The target was a molybdenum-dependent transcriptional regulator from Methanosarcinales, or possibly one domain of it.

Target sequence: MEARTKVWLTENGKSLIGKGKASLLKAIDEEKSLNRACKKINISYKRAWLMLKKIEESAGRPVVISVRGGNEQGTFLTDYAKEMLAEYDARKNITHETIDDETFWEGVELTITARNQLAGKVVDVELGDIISKVKISIEPTVVTSVITTEAVKKLDIKKEDEVLAVIKSTEVMIAKK

Starting binder: RRFVVRIDVPPSGERDKERAREIAIALARRIIKRLAKSPEERERLERMVEREAERNRDDDVVRLLIIEELDDE

The predicted pose of the binder on its target:
């Protein structure tokens, strides 16, 4: 079973940047040139320009500045764009570190497989057309119930109390092996 | 400004749909624990995910959204 994530920023309910747009902004910040940024991430100049236009429309402000002439020619991220990109990256990294954490996946496997599993023998099968009844003789065992602390207090549950573990017939699943 | 995480856990069969939902919720709670700036924000995000998981119970795809407010207004 495989989990996938997608992450992005929004502004006023509109998509602002996700993976592709963030990659473009990073490339611009590194290359100081839209043309070189496009070559670096292998997209057309026209596509990059449209992406920038969409970012600016969602943000309501410029994300790049083009400087011509003088000693500092090029295309540069605005301070707003740098802040936005840094925020996207920081939160993306936190999310991805969680997905890449093998101890999380080991813990999930243990937690999910630690459901109540009651060993027993099938003693009767009543076949129906769509729904069937299966009766299972269960060996004495420990069943874990996870309930609210409020319920424990209301019922005044204490060690050694005689109780019923109540399970709806429709909630009993059967697995072989 | 908001940060959105979409989590997709495709079931490997119809019998695995509830397991996929439990995995998605567990993952969302772990991500929220790392993202949230306060216990109050963590609780709010966890409630958001729980409501969404219940709303989407009958969907064919197990999908959850975490929507974090980044501005402290």
């Amino acid at each position: 079973m495989e989990a996938r994530t997608k992450v992005w920023l929004t502004e006023n309910g509109k998509s602002l940047i996700g993976k592709g747009k963030a990659s473009l902004l990073k490339a611009i910040d590194e290359e100081k040139s839209l043309n070189r940024a496009c070559k670096k991430i292998n997209i057309s100049y026209k596509r990059a320009w449209l992406m920038l236009k969409k970012i600016e429309e969602s943000a309501g402000r410029p994300v790049v500045i083009s400087v011509r002439g003088g000693n500092e020619q090029g295309t540069f991220l605005t301070d707003y764009a740098k802040e936005m990109l840094a925020e996207y990256d920081a939160r993306k990294n936190i999310t991805h570190e969680t997905i890449d954490d093998e101890t999380f996946w080991e813990g999930v496997e243990l937690t999910i497989t630690a459901r109540n599993q009651l060993a027993g023998k099938v003693v009767d099968v009543e076949l129906g057309d769509i729904i069937s009844k299966v009766k299972i003789s269960i060996e004495p065992t420990v069943v874990t119930s996870v309930i609210t602390t409020e319920a424990v207090k209301k019922l005044d549950i204490k060690k050694e109390d005689e109780v019923l573990a109540v399970i709806k017939s429709t909630e009993v699943m059967i697995a072989k092996k | 400004r908001r940060f959105v995480v979409r989590i997709d856990v495709p079931p490997s069969g119809e019998r695995d749909k509830e397991r996929a939902r439990e995995i998605a919720i567990a993952l969302a709670r772990r991500i929220i624990k790392r993202l949230a700036k306060s216990p109050e924000e963590r609780e709010r995000l966890e409630r958001m995910v729980e409501r969404e998981a219940e709303r989407n119970r009958d969907d064919d795809v197990v999908r959850l959204l975490i929507i974090e407010e980044l501005d402290d207004e």

All structures and binding changes described here were computational predictions rather than measurements.

## Variant 1: the N-terminus and first helix

The binder swaps Arg1Lys, Glu22Lys and Ile23Lys left predicted affinity about the same. Arg1 had reached the target's Leu9, Glu11, Tyr80, Glu83, Met84 and Glu87, whereas lysine kept only the Glu87 salt bridge. In the helix, Lys22 traded a salt bridge with target Arg115 for packing on Ile112, and Lys23 paired with target Glu2 and Glu109. Gains may have offset losses. The starting binder remained the template, the design on which further swaps were made.

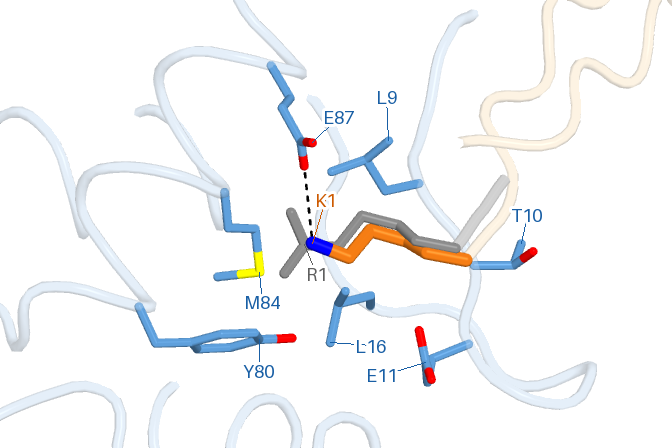
Arg1Lys near target Glu11, Tyr80, Met84 and Glu87, with the old side chain gray, the new one orange and target residues blue. These views use one predicted model apiece and draw its polar contacts as dashes; the discussion ignores those that don't recur across predictions.

## Variant 2: the strands

Val4Thr, Arg6Leu and Glu68Pro were predicted to weaken binding greatly, and were dropped. Binder positions 4 and 6 still paired with the target's strand, but Pro68 lost the salt bridge to target Arg91. Proline also lacks a backbone NH, so it may have disturbed the binder's second strand.

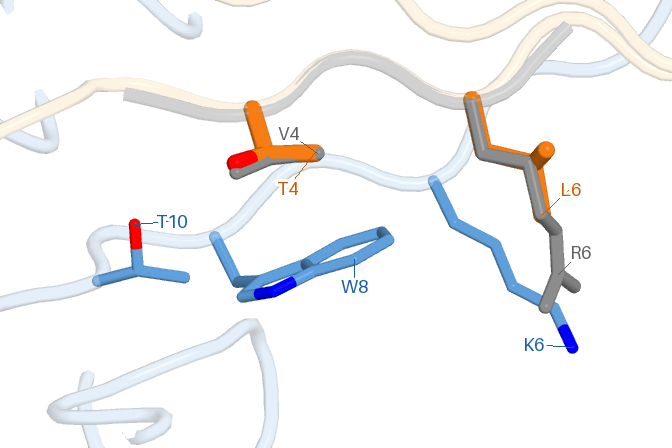
Arg6Leu and Val4Thr beside target Lys6, Trp8 and Thr10.

## Variant 3: along the first helix

With Ala20Ile, Glu22Ile and Ile31His, predicted affinity fell sharply, and the template stood. Ile20 lost alanine's contact with target Met1, while Ile22 lay against target Thr111 and Ile112. Ile31 had rested on target Thr95 and Thr98; histidine instead met Arg91 and Ile94 and hydrogen-bonded to Thr95. A polar ring may have fitted poorly where a compact hydrocarbon had been.

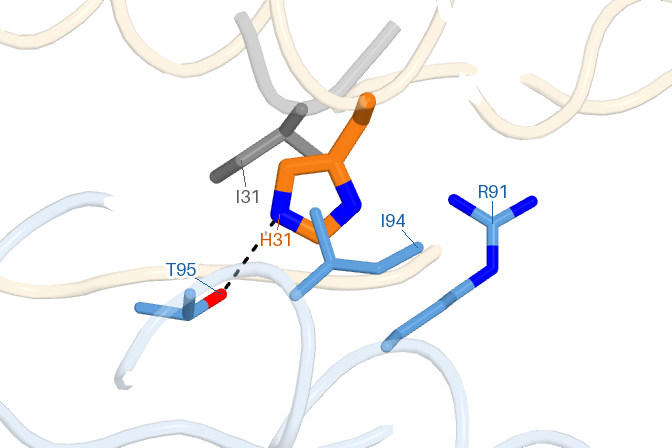
Ile31His near target Arg91, Ile94 and Thr95, with the old binder laid onto the new pose.

## Variant 4: strand, loop and helix

The variant carrying Val4His, Gly13Ser and Glu22Gln was predicted to bind better and became the template. His4, in the binder's first strand, kept valine's backbone pairing and packing with target Trp8, and added packing and a hydrogen bond with target Thr10. Gln22 exchanged the salt bridge to target Arg115 for contact with Ile112, and Ser13 made no lasting contact. Histidine's ability both to pack and to hydrogen-bond offered a plausible explanation, though its contribution was not isolated.

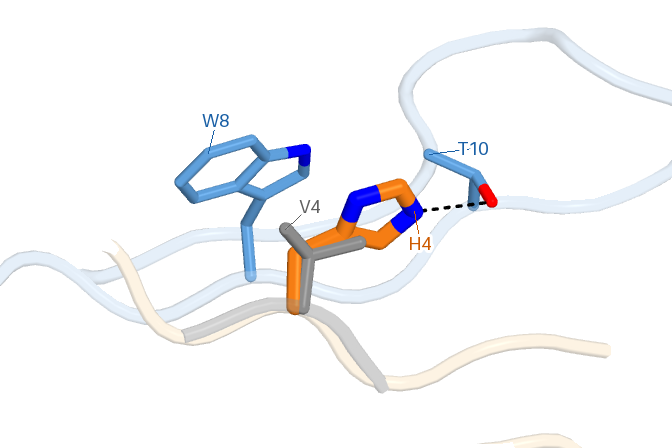
Val4His beside target Trp8 and Thr10.

## Variant 5: small and branched side chains

Val5Tyr, Ala26Val and Ile31Ser caused a large decrease in predicted affinity and were not kept. No reliable pose emerged, so the new contacts were unknown. Val5 had fitted against target Thr5 and Val7, Ala26 against Phe104, and Ile31 against Thr98. Tyrosine may have crowded the strand while serine removed nonpolar surface from the helix.

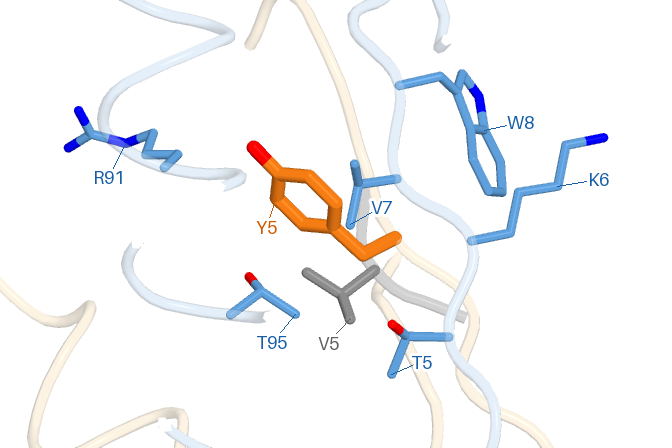
Val5Tyr near target Thr5, Val7, Arg91 and Thr95, with the variant laid onto the earlier design's pose.

## Variant 6: added rings

Predicted affinity decreased with Arg2His, Ala26Phe and Lys37Trp, leaving the template unchanged. His2 kept the backbone bond to target Thr10, Phe26 extended beyond target Phe104 to Val108 and Ile112, and Trp37 removed a positive charge near target Arg91. Those changes looked favorable or harmless, but binder Arg19 lost its salt bridge to target Glu109, and binder Arg30 left target Thr98. The larger ring at 26 may have nudged the helix.

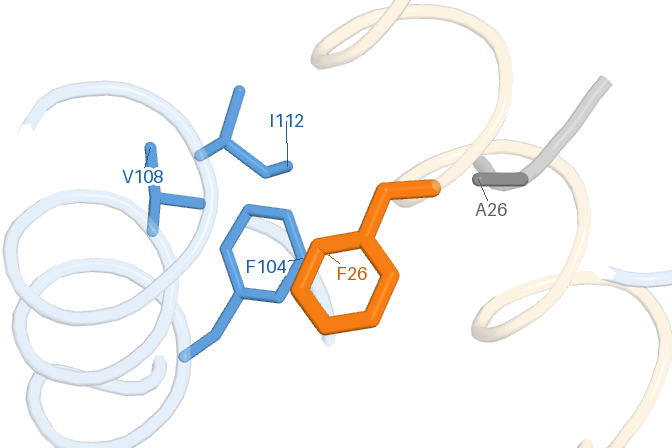
Ala26Phe against target Phe104, Val108 and Ile112.

## Variant 7: polar side chains

Arg6Asn, Leu27Asn and Ile31Asp were predicted to weaken binding severely and were discarded. The complex could not be modelled with confidence. In the template, Arg6 had lain across target Lys6 and Trp8, Leu27 had touched target Ile99 and Phe104, and Ile31 had met target Thr98. Burying an amide and a carboxylate on that helix face would probably have been costly, since both prefer water.

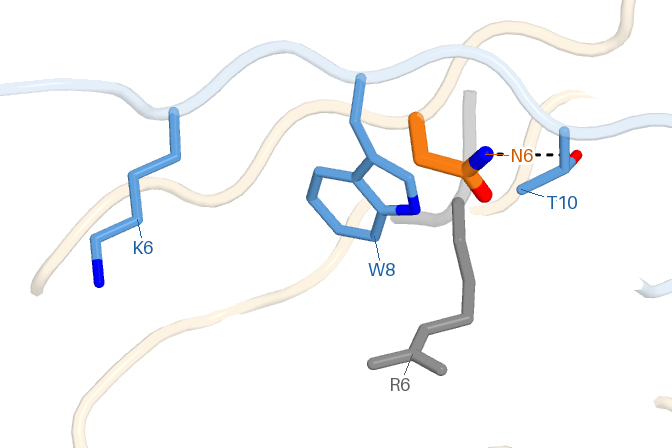
Arg6Asn near target Lys6, Trp8 and Thr10.

## Variant 8: nonpolar side chains

Predicted affinity fell steeply with Asp8Ala, Leu27Met and Leu35Phe, so none was retained. Ala8 preserved the backbone bond to target Arg4, and Phe35 met target Arg91 and Ile94 as leucine had. Met27, however, left target Ile99 and Phe104 for Ala3 and Trp105. This suggested that shape mattered at 27 as well as nonpolar character.

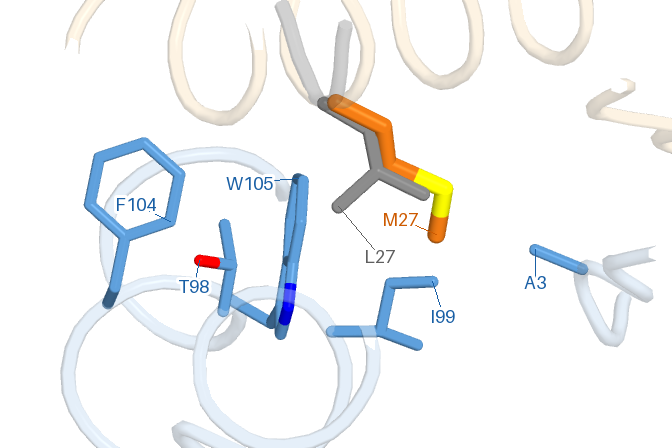
Leu27Met among target Ala3, Ile99, Phe104 and Trp105.

## Variant 9: positions 3, 10 and 30

Phe3Tyr, Pro10Thr and Arg30Ile gave a variant predicted to bind worse, which was set aside. Tyr3 retained its packing and added hydrogen bonds to target Thr95 and the Arg91 backbone, while Thr10 gained a backbone bond to target Glu2. Ile30 gained contact with target Phe104 but gave up the salt bridge to Asp101. The new hydrogen bonds may not have repaid that loss and the cost of burying a hydroxyl.

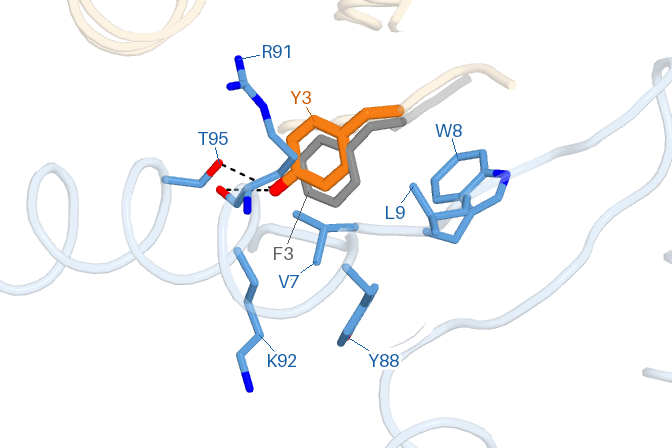
Phe3Tyr among target Val7, Leu9, Arg91 and Thr95.

## Variant 10: the first strand and C-terminus

After Phe3His, Val5Phe and Glu73Asp, predicted affinity was far lower, and the template stayed. His3 lost target Val7 and hydrogen-bonded to Glu87. Phe5 left target Thr5 and reached Arg91 and Thr95, apparently encroaching on space that binder Phe3 had used. Binder Arg1 also lost target Leu9 and Glu11. Position 73 had no stable contact before or after.

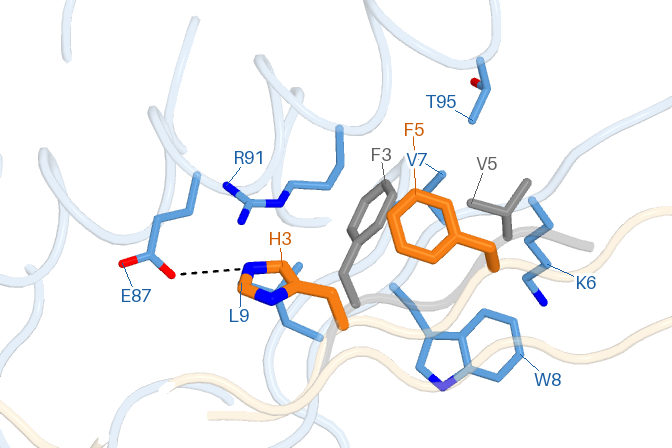
Phe3His and Val5Phe near target Val7, Leu9, Glu87, Arg91 and Thr95.

## Variant 11: positions 22, 29 and 73

Gln22Ser, Arg29Phe and Glu73Asn were predicted to leave binding essentially unchanged and were not adopted. Ser22 lost contact with target Ile112, which binder Arg19 picked up. Positions 29 and 73 made no persistent target contact in either form, which probably explained their tolerance.

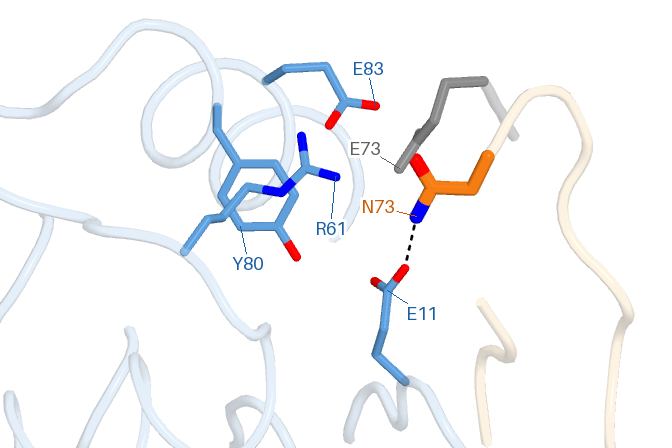
Glu73Asn with target Glu11, Arg61, Tyr80 and Glu83.

## Variant 12: positions 4, 10 and 34

His4Gln, Pro10Lys and Arg34Trp lowered predicted affinity substantially, and the template was kept. Gln4 still hydrogen-bonded to target Thr10 but no longer packed against it, and Lys10 added a backbone bond to target Glu2. Trp34 kept contact with target Ile94 while losing arginine's salt bridge to Glu97 and hydrogen bond to Thr98. A neutral ring seemed a poor substitute beside that acidic stretch.

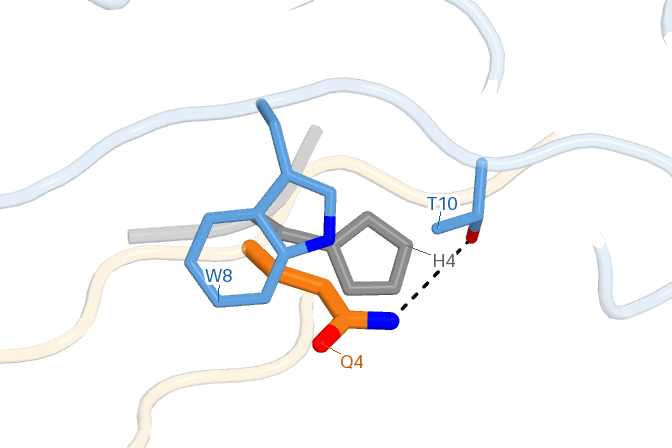
His4Gln beside target Trp8 and Thr10.

## Variant 13: along the first strand

Arg2Glu, Val5Pro and Asp8Ala were predicted to bind much worse together and were abandoned. Glu2 and Ala8 kept their backbone bonds to target Thr10 and Arg4, but Pro5 only grazed target Thr5 and Val7, where valine had packed. Proline may have distorted the strand. Binder Arg1 and Glu68 also lost their salt bridges to target Glu11 and Arg91, respectively.

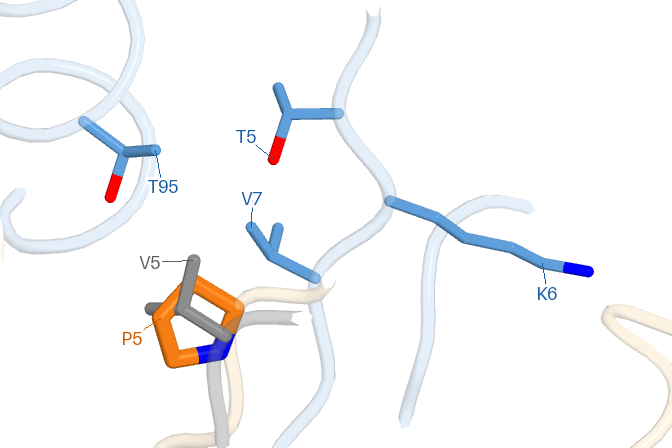
Val5Pro near target Thr5, Lys6, Val7 and Thr95.

## Variant 14: positions 9, 23 and 30

Predicted affinity fell with Val9Trp, Ile23Leu and Arg30Leu, so the template held. Trp9 spread beyond target Met1 and Ala3 to Glu2 and Trp105, while Leu23 shifted from Trp105 to Val108, perhaps displaced by the new ring. Leu30, like the earlier isoleucine, gained target Phe104 but lost the Asp101 salt bridge.

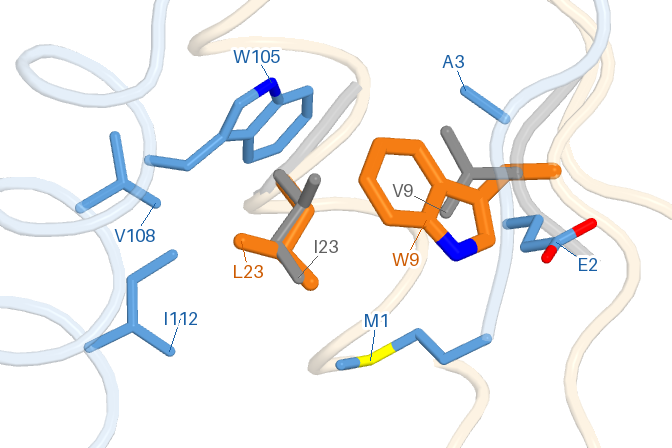
Ile23Leu and Val9Trp near target Met1, Ala3, Trp105, Val108 and Ile112.

## Variant 15: charged positions

Asp8Ser, Arg34Lys and Lys37Thr were predicted to weaken binding and went no further. Ser8 kept the backbone bond to target Arg4, and Thr37 removed a like charge near target Arg91. Lys34 held target Ile94 and Thr98 but missed the Glu97 salt bridge, hinting that arginine's reach and geometry mattered beyond its charge.

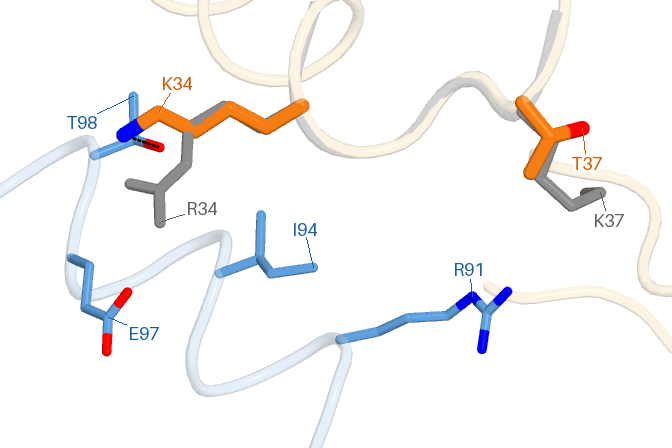
Arg34Lys and Lys37Thr near target Arg91, Ile94, Glu97 and Thr98.

## Variant 16: positions 20, 29 and 34

A large drop in predicted affinity followed Ala20Tyr, Arg29Gln and Arg34His, and none was carried forward. His34 merely brushed target Ile94 and Thr98, without arginine's polar bonds. Tyr20 still touched target Met1, but neighboring binder Arg19 lost target Met1 and Glu109, possibly through crowding. Position 29 stayed clear of the target.

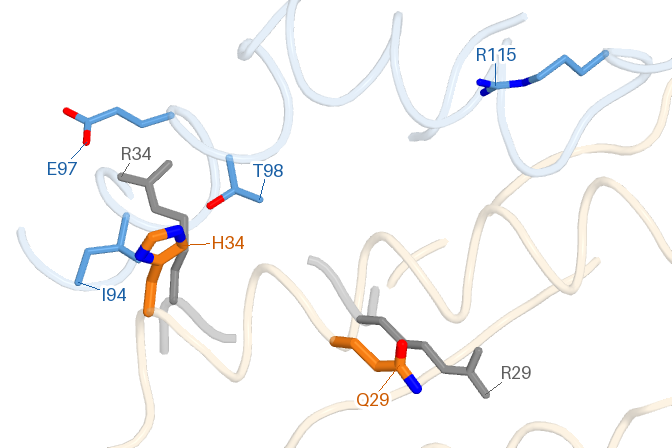
Arg34His and Arg29Gln with target Ile94, Glu97, Thr98 and Arg115.

## Variant 17: positions 23, 68 and 73

With Ile23Val, Glu68Gln and Glu73Gln, predicted affinity rose, and this variant became the template. The smaller Val23 still met target Met1, Trp105 and Ile112, and binder Arg19 regained Ile112. Gln68 replaced the salt bridge and packing at target Arg91 with a hydrogen bond, while Gln73 made no lasting contact. The contacts did not clearly explain the gain, though shedding negative charge near an acidic part of the target may have helped.

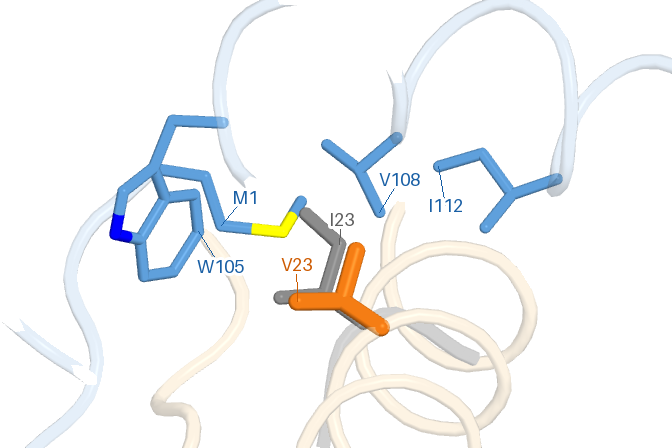
Ile23Val against target Met1, Trp105, Val108 and Ile112.

## The resulting design

Variant 17 was the best overall and was predicted to bind far better than the start, with a confidently modelled interface. It carried Val4His, Gly13Ser, Glu22Gln, Ile23Val, Glu68Gln and Glu73Gln.

Final binder: RRFHVRIDVPPSSERDKERARQVAIALARRIIKRLAKSPEERERLERMVEREAERNRDDDVVRLLIIQELDDQ

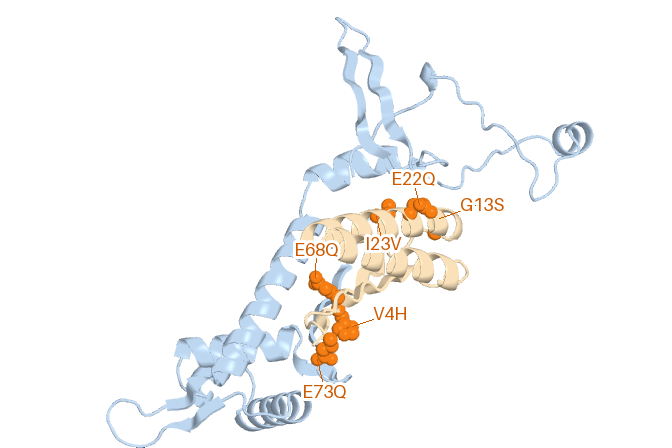
The whole final complex, with the target pale blue, the binder pale orange and side chains that differ from the start as orange spheres.

## What the predictions favored

Swaps always came in groups, so preferences at single positions remained inferences. The predictions favored a binder strand paired through positions 2, 4, 6 and 8 with target Thr10, Trp8, Lys6 and Arg4. Its preferred side chains were Phe3 against target Val7, Leu9 and Arg91, His4 over target Trp8 and Thr10, a compact Val5, and a long Arg6 across target Trp8.

On the binder's helix, they favored small residues at 20 and 26, valine at 23, and aliphatic Leu27 and Ile31 facing target Thr98, Ile99 and Phe104. Arginines at 30 and 34 suited the acidic edge around target Glu97 and Asp101. Neutral glutamine served at 68, so a salt bridge to target Arg91 appeared dispensable. Positions 22, 29 and 73 accepted varied residues.

The changes to avoid were proline within the strands, rings at 5, added bulk at 20 or 26, polar residues at 27 or 31, and loss of arginine at 30 or 34. Larger side chains that reached more of the target repeatedly appeared in variants with lower predicted affinity.